Engineer: The target is a MarR family winged helix-turn-helix transcriptional regulator from an unclassified Clostridium.

Its sequence is: MDLSQESKATFGKFISAVYWQRNSFFLKRFNKFNIGCGQYRFLLNLYLQDGITQEELSSKLMVDKATTARAIKKLEEEGYVSRSVLEEDKRAYKIMITEKSLSIKKEFFEILDEWENEVMRNLSVEEKKSLLHLLEKIASSNIS

The starting design, a 71-residue minibinder, is: SEEEELEYALEELLEDAEVLDLLFKNMISMETAESLARRAYEAAGGGDEEDKMKEAIEILKKLVKEVAEAQ

Computed backbone of the complex, before any changes:
Amino acid sequence: MDLSQESKATFGKFISAVYWQRNSFFLKRFNKFNIGCGQYRFLLNLYLQDGITQEELSSKLMVDKATTARAIKKLEEEGYVSRSVLEEDKRAYKIMITEKSLSIKKEFFEILDEWENEVMRNLSVEEKKSLLHLLEKIASSNIS
Amino acid sequence: SEEEELEYALEELLEDAEVLDLLFKNMISMETAESLARRAYEAAGGGDEEDKMKEAIEILKKLVKEVAEAQ
């Protein structure tokens, strides 16, 4: 009997565990802003590059159009973004951050930093460097 | 549409704090979690949407625990 067969997909299990842990962490911290796990990445990208279209956000995040639309709608309802029809193409919207978004920007990024620090707090400096290097190698791979 | 409403509901189910803790503790894959959320939502029968979501959350917690015990 090959006991190694019981350990298959271990990388995937750890990826899933970290994913759920991050969602739980962010839910607790972003709850006071009414920002869910499905919305924060869009707001993050708009902090980095304001005034892009919904289609550009969808492409940049590799998220389908329907999911993107739902996330932007929720952010708009909470007052974090506004949108307007483009003069050149009236079927496209430009998404803008608002004063409300700007007012929470510092704490928003502090929450992201908190998670980074917490998830790696038991790693040595060398382990952190090695982990980030290996993750970069994996993320840079073209998988077709 | 009903498909858009289902997708909203599944997202909300998977953002419940207790559900997330169970998914994390038991290393449940994203594909399994989505499948269980769909099953929980479809099994819940509550009167209005709020009641249905409350019941679905409880069913989902049970399903996650059952899958975890089978692992």

Where does it sit?

Analyst: It lies along the target helix bearing Trp20, and reaches the target's Cys37 loop and Arg70 on another helix. All structures and binding effects here are computed predictions, not experimental measurements.

Engineer: Each trial changes the binder and is compared with the baseline, the best design so far. What does p.Ala33Ser do?

Analyst: Predicted binding is reduced. Ala33, in the binder's third helix, rests against target Trp20, whereas the serine variant has no reliable placement. A hydroxyl may be hard to accommodate against that ring.

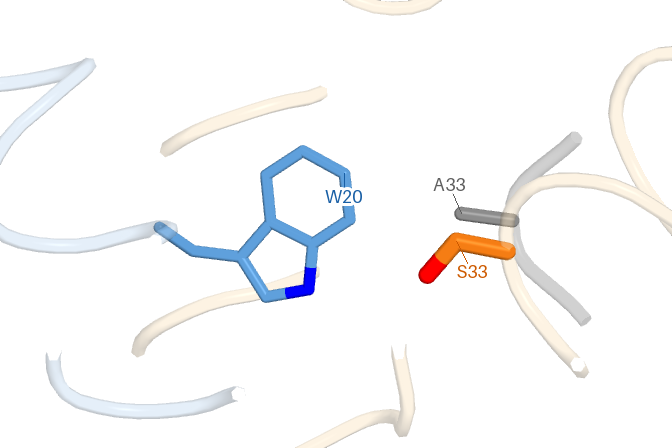
Binder replacement p.Ala33Ser beside target Trp20, with the old side chain gray, the new one orange and the target blue. These views use one predicted model apiece and draw its polar contacts as dashes; the description keeps to bonds found in a majority of the models.

Engineer: What about p.Glu15Arg, in the loop after the binder's first helix?

Analyst: It is expected to hurt. Glutamate touches target Cys37 and hydrogen-bonds to the backbone there and at Gly38; with arginine, the pose is uncertain. A carboxylate can accept bonds from backbone NH groups, a role arginine probably cannot fill.

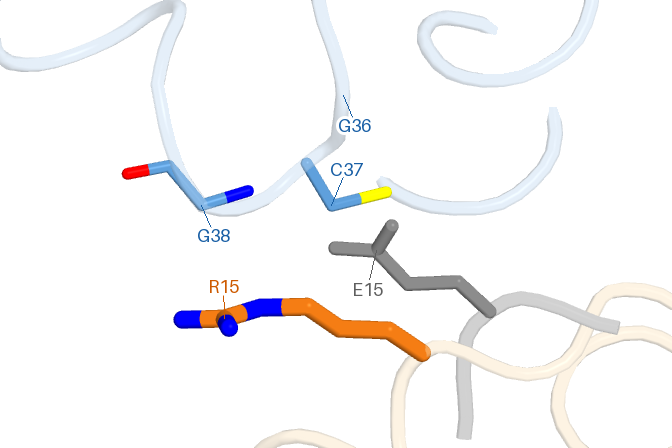
Replacement p.Glu15Arg beside target Gly36, Cys37 and Gly38.

Engineer: And p.Glu15Val at the same position?

Analyst: Predicted binding is weaker, and again no dependable pose emerges. Valine offers nonpolar surface but cannot reproduce glutamate's side-chain hydrogen bonds, which suggests this target loop prefers an acceptor.

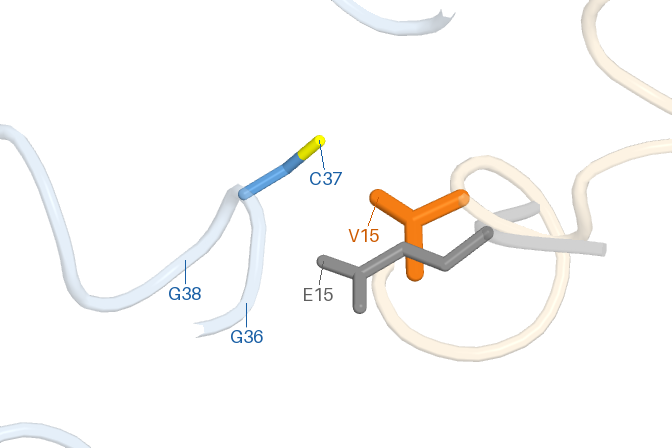
Replacement p.Glu15Val with target Gly36, Cys37 and Gly38.

Engineer: How does p.Leu23Glu fare, in the binder's second helix?

Analyst: The variant is expected to be a weaker binder. Leucine lies against target Trp20, while the glutamate version cannot be placed with confidence. Stripping water from a charge beside the ring is probably costly.

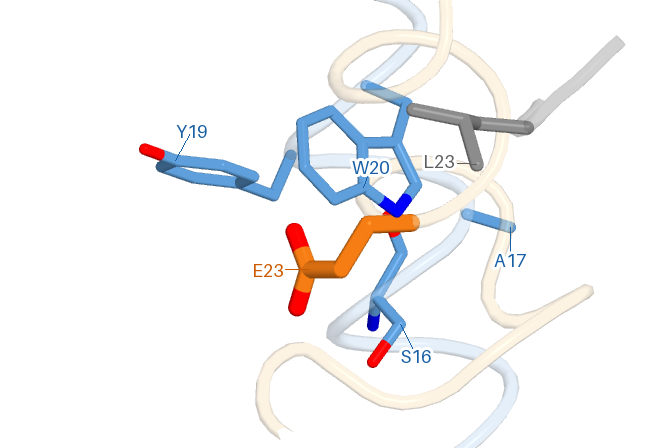
Replacement p.Leu23Glu laid onto the earlier pose, with target Ser16, Ala17, Tyr19 and Trp20.

Engineer: What happens one position along, with p.Phe24Ala?

Analyst: Predicted binding is much stronger, and this becomes the baseline. Phenylalanine contacts target Ala17, Trp20 and Gln21. Alanine keeps Trp20 and Gln21, and binder Asp21 gains a hydrogen bond to target Ser24. The bulky ring may have kept the helices from settling together.

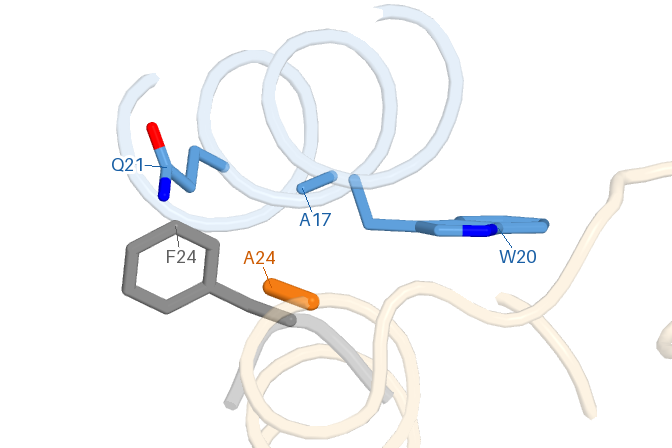
Replacement p.Phe24Ala facing target Ala17, Trp20 and Gln21.

Engineer: And if that alanine changes again, with p.Ala24Ile?

Analyst: Predicted binding is essentially unchanged, so alanine stays. Isoleucine also meets target Trp20 and Gln21, although binder Leu20 loses target Asn23 and Leu27, and binder Asp21 loses its hydrogen bond. That bond alone therefore seems not to explain alanine's advantage over phenylalanine; removing the ring fits both results better.

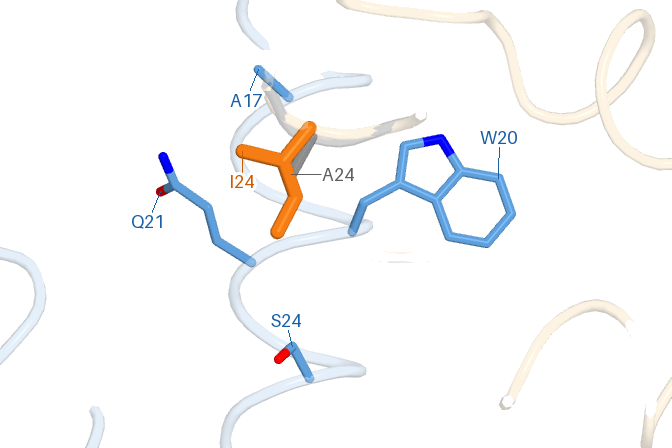
Replacement p.Ala24Ile among target Ala17, Trp20, Gln21 and Ser24.

Engineer: What does the trial of p.Leu23Tyr show?

Analyst: Predicted binding is greatly reduced. Leucine's contact with target Trp20 gives way to an unresolved pose. With glutamate also unfavorable, the position appears to need a nonpolar side chain of about leucine's size and shape.

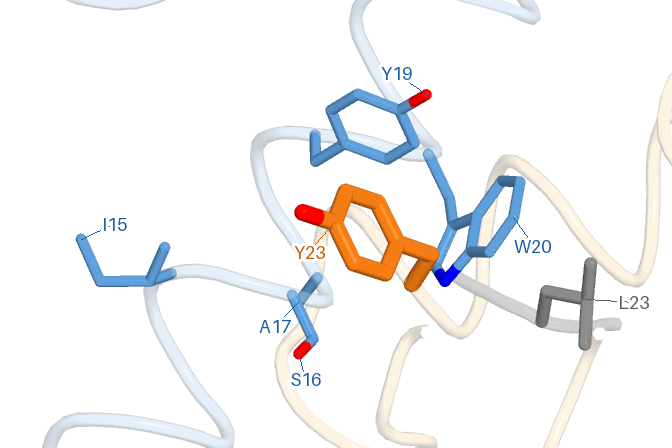
Replacement p.Leu23Tyr laid onto the earlier pose, with target Ile15, Ser16, Ala17, Tyr19 and Trp20.

Engineer: How about p.Leu20Asp, also in the binder's second helix?

Analyst: It is expected to hurt badly. Leucine spans target Trp20, Asn23, Ser24 and Leu27, and the aspartate variant finds no convincing position. A short, charged side chain is probably poor cover for this partly hydrophobic patch.

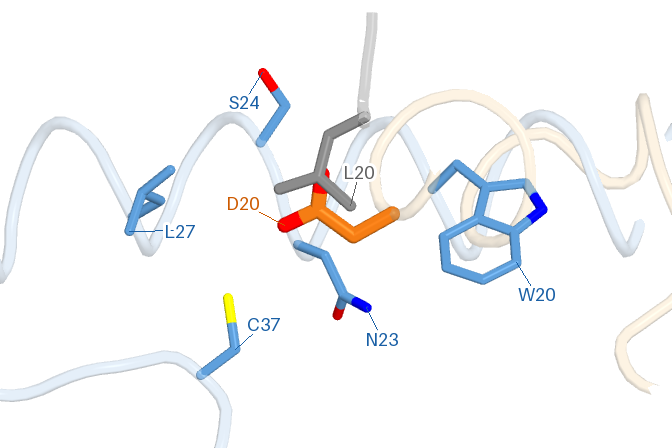
Replacement p.Leu20Asp laid onto the earlier pose, with target Trp20, Asn23, Ser24, Leu27 and Cys37.

Engineer: And p.Leu20Thr?

Analyst: Predicted binding is weaker. Threonine retains target Ser24 and Leu27 but misses Trp20 and Asn23. Binder Met30 also loses target Trp20, and binder Glu15 shifts its packing from target Cys37 to Leu27. Leucine's longer hydrophobic reach seems to matter.

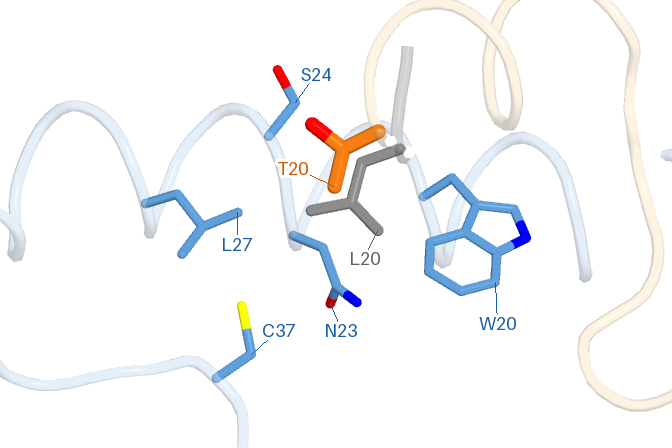
Replacement p.Leu20Thr near target Trp20, Asn23, Ser24, Leu27 and Cys37.

Engineer: What comes of p.Met30Pro, at the start of the binder's third helix?

Analyst: Predicted binding is improved, and proline joins Ala24 in the baseline. Like methionine, it sits against target Tyr19 and Trp20. Elsewhere, binder Glu4 meets target Arg70, binder Tyr8 hydrogen-bonds to that arginine's backbone, and binder Glu15 takes over from Leu20 against target Leu27. Binder Asp21 and Ala24 lose target Ser24 and Gln21, respectively. Proline suits helix starts and aromatic neighbors, which may explain more than these mixed changes do.

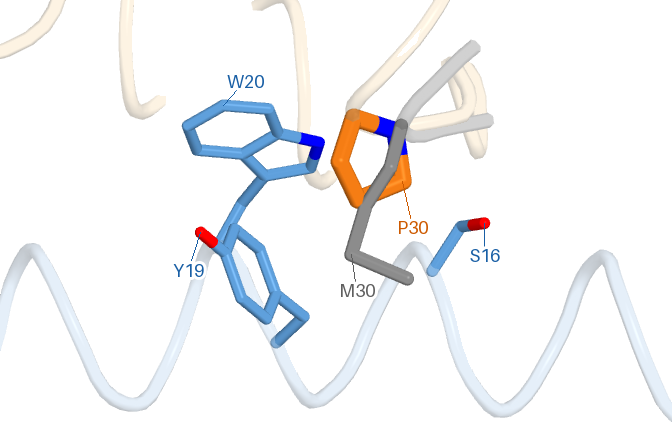
Replacement p.Met30Pro beside target Ser16, Tyr19 and Trp20.

Engineer: What about p.Glu15Asp, p.Leu20Phe and p.Ile28Phe together?

Analyst: That design is expected to be a much weaker binder. Binder Asp15 keeps the hydrogen bond to target Cys37 but loses Leu27, while binder Phe20 adds target Leu27 and Cys37 to leucine's contacts. Binder loop residue 28 still bonds through its backbone to target Trp20.

The pose shifts: binder Glu12, Ala17 and Asp21 pick up target Lys74, Lys28 and Ser24, respectively, while binder Glu4 and Glu7 leave target Arg70, and Glu4 loses its salt bridge to target Lys73. Added aromatic bulk might force the shift, but no single replacement can be blamed.

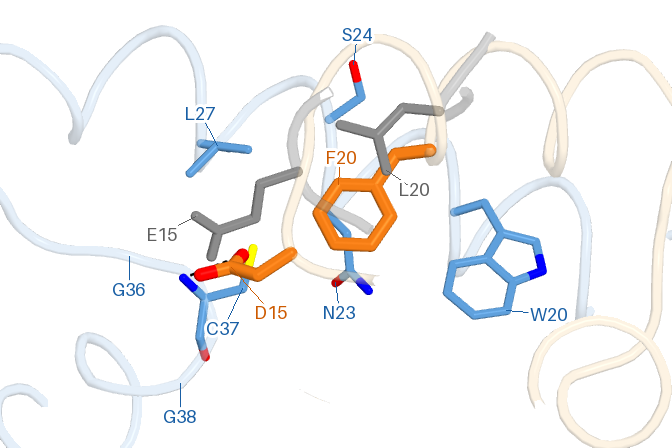
Replacements p.Leu20Phe and p.Glu15Asp with target Trp20, Asn23, Ser24, Leu27 and the Cys37 loop.

Engineer: What is the effect of p.Gly46Glu?

Analyst: Predicted binding stays about the same, so the baseline stands. Neither glycine nor glutamate in this binder loop makes lasting contact with the target.

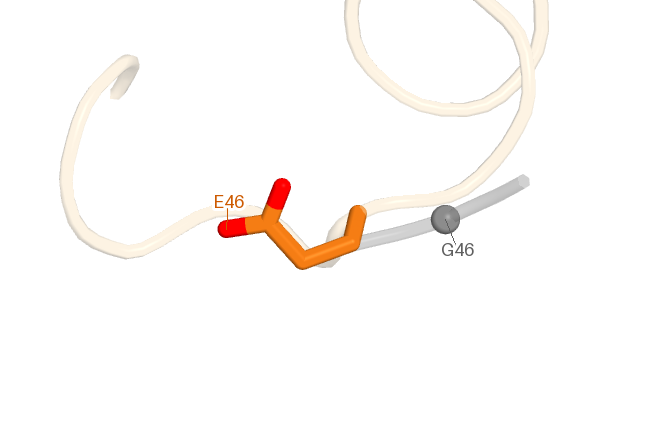
Replacement p.Gly46Glu, with the old binder laid onto the new pose and no target residue close enough to draw.

Engineer: And p.Tyr8Glu, in the binder's first helix?

Analyst: Predicted binding is about unchanged, and tyrosine stays. It contacts target Arg70 and Lys74 and hydrogen-bonds to the Arg70 backbone; glutamate keeps only Lys74. Binder Glu4 also loses target Arg70 and Lys73. Either these contacts contribute little, or extra negative charge near this basic patch compensates.

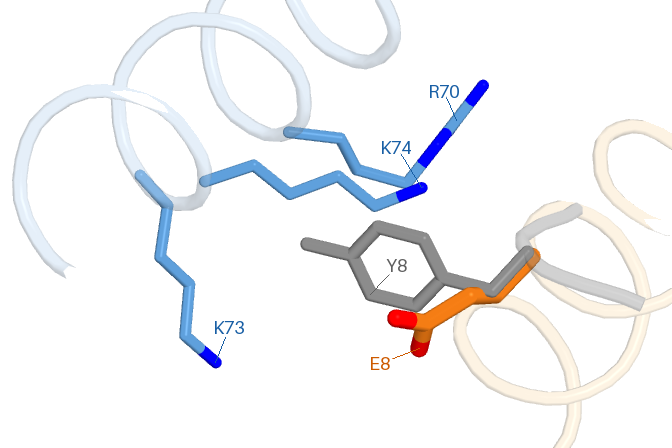
Replacement p.Tyr8Glu near target Arg70, Lys73 and Lys74.

Engineer: How does a trial combining p.Glu15Ile, p.Ser29Leu and p.Ala68Trp turn out?

Analyst: Predicted binding is far weaker, with no trustworthy pose. In the baseline, binder Glu15 touches target Leu27 and bonds to the Cys37 backbone. Binder loop residue Ser29 grazes target Ser16 and Trp20, and Ala68, in the binder's fourth helix, has no stable contact. Losing the carboxylate would fit the arginine and valine results, but its effect is not isolated here.

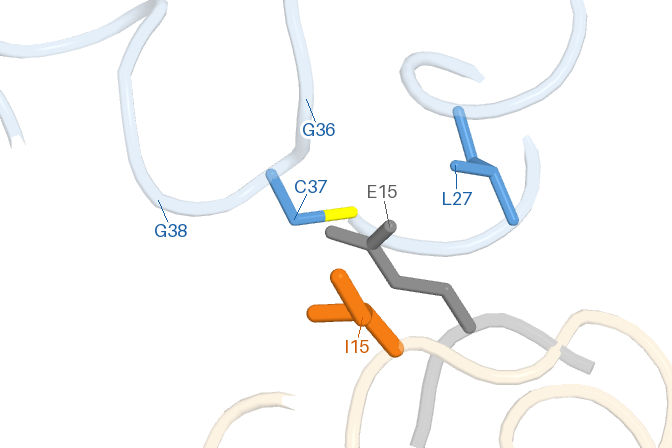
Replacement p.Glu15Ile beside target Leu27, Gly36, Cys37 and Gly38.

Engineer: What about p.Glu7Ala, p.Tyr8Glu and p.Glu15Asp together?

Analyst: The combination is expected to help, and all three enter the baseline. Binder Asp15 keeps target Leu27 and the Cys37 backbone bond, and adds packing against Cys37. Binder Leu20 regains target Leu27, while binder Asp21 bonds to target Ser24 and forms a salt bridge with Lys28.

The binder's first helix loosens: position 7 loses its salt bridge and only brushes target Arg70, position 8 merely skims target Arg70 and Lys74, and Glu4 loses target Arg70 and Lys73. The shorter aspartate may draw the second helix closer, but it also appears in an unfavorable combination, and no replacement earns the credit alone.

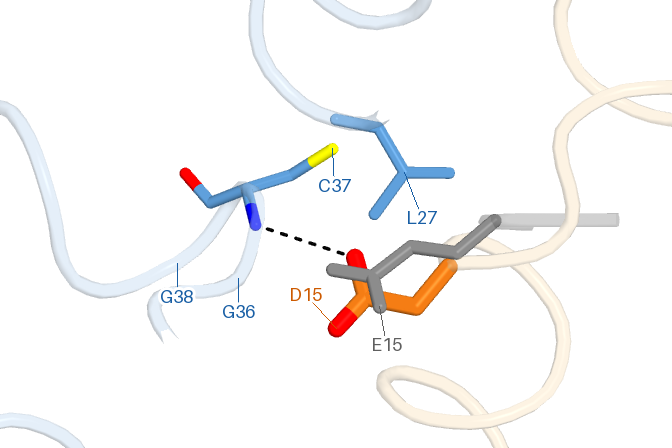
Replacement p.Glu15Asp beside target Leu27, Gly36, Cys37 and Gly38.

Engineer: What does p.Ser29Ala do?

Analyst: It leaves predicted binding much as it is, and is not kept. Both side chains only graze target Ser16 and Trp20, so the binder's hydroxyl here seems dispensable.

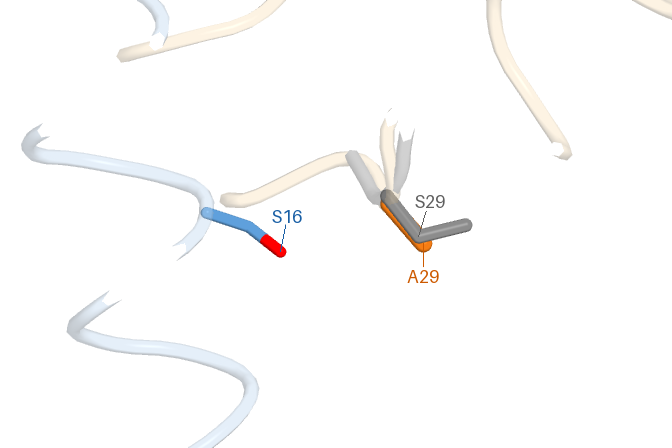
Replacement p.Ser29Ala near target Ser16.

Engineer: And p.Ala9Arg?

Analyst: It is expected to make little difference, so alanine remains. Neither residue at this position in the binder's first helix steadily engages the target.

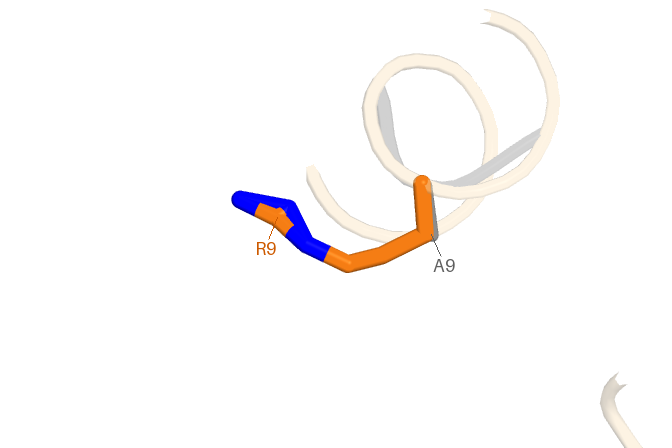
Replacement p.Ala9Arg, with no target residue near enough to show.

Engineer: How do p.Lys62Glu, p.Val67Ala and p.Ala68Gly fare together?

Analyst: Predicted binding is roughly unchanged, and the baseline holds. All three lie in the binder's fourth helix, without persistent target contact before or after.

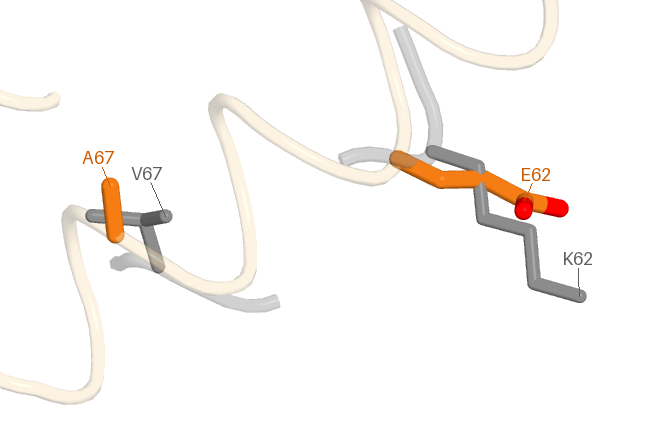
Replacements p.Lys62Glu and p.Val67Ala, with no target residue within drawing range.

Engineer: Which design is best overall?

Analyst: The one carrying p.Glu7Ala, p.Tyr8Glu, p.Glu15Asp, p.Phe24Ala and p.Met30Pro. It is expected to be a much stronger binder than the starting design, and its interface is modelled with confidence.

Its sequence is: SEEEELAEALEELLDDAEVLDLLAKNMISPETAESLARRAYEAAGGGDEEDKMKEAIEILKKLVKEVAEAQ

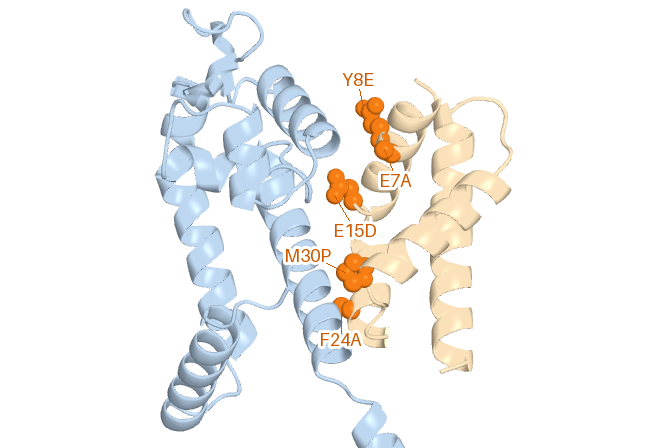
The whole final complex, with the target pale blue, the binder pale orange and side chains that differ from the start as orange spheres.

Engineer: So what does this target want from a binder?

Analyst: The predictions favor a close-fitting nonpolar surround for target Trp20: leucines at binder positions 20 and 23, alanine at 33, proline at 30, and alanine at 24, where isoleucine does about as well. Binder Ile28 adds a backbone hydrogen bond to that tryptophan, and binder Met27 covers target Lys13, Phe14 and Ala17, though no trial varies the methionine.

Around this core, they favor a carboxylate at binder position 15 to bond with the backbone of target Cys37. Binder Asp21 pairs with target Ser24 and Lys28, and binder Glu11 forms salt bridges with target Arg70 and Lys74, so acids look suitable there too, although neither is tested directly.

They disfavor aspartate or threonine at binder position 20, glutamate or tyrosine at 23, phenylalanine at 24, serine at 33, and giving up the acid at 15. Replacements confined to positions away from the interface leave predicted binding about the same.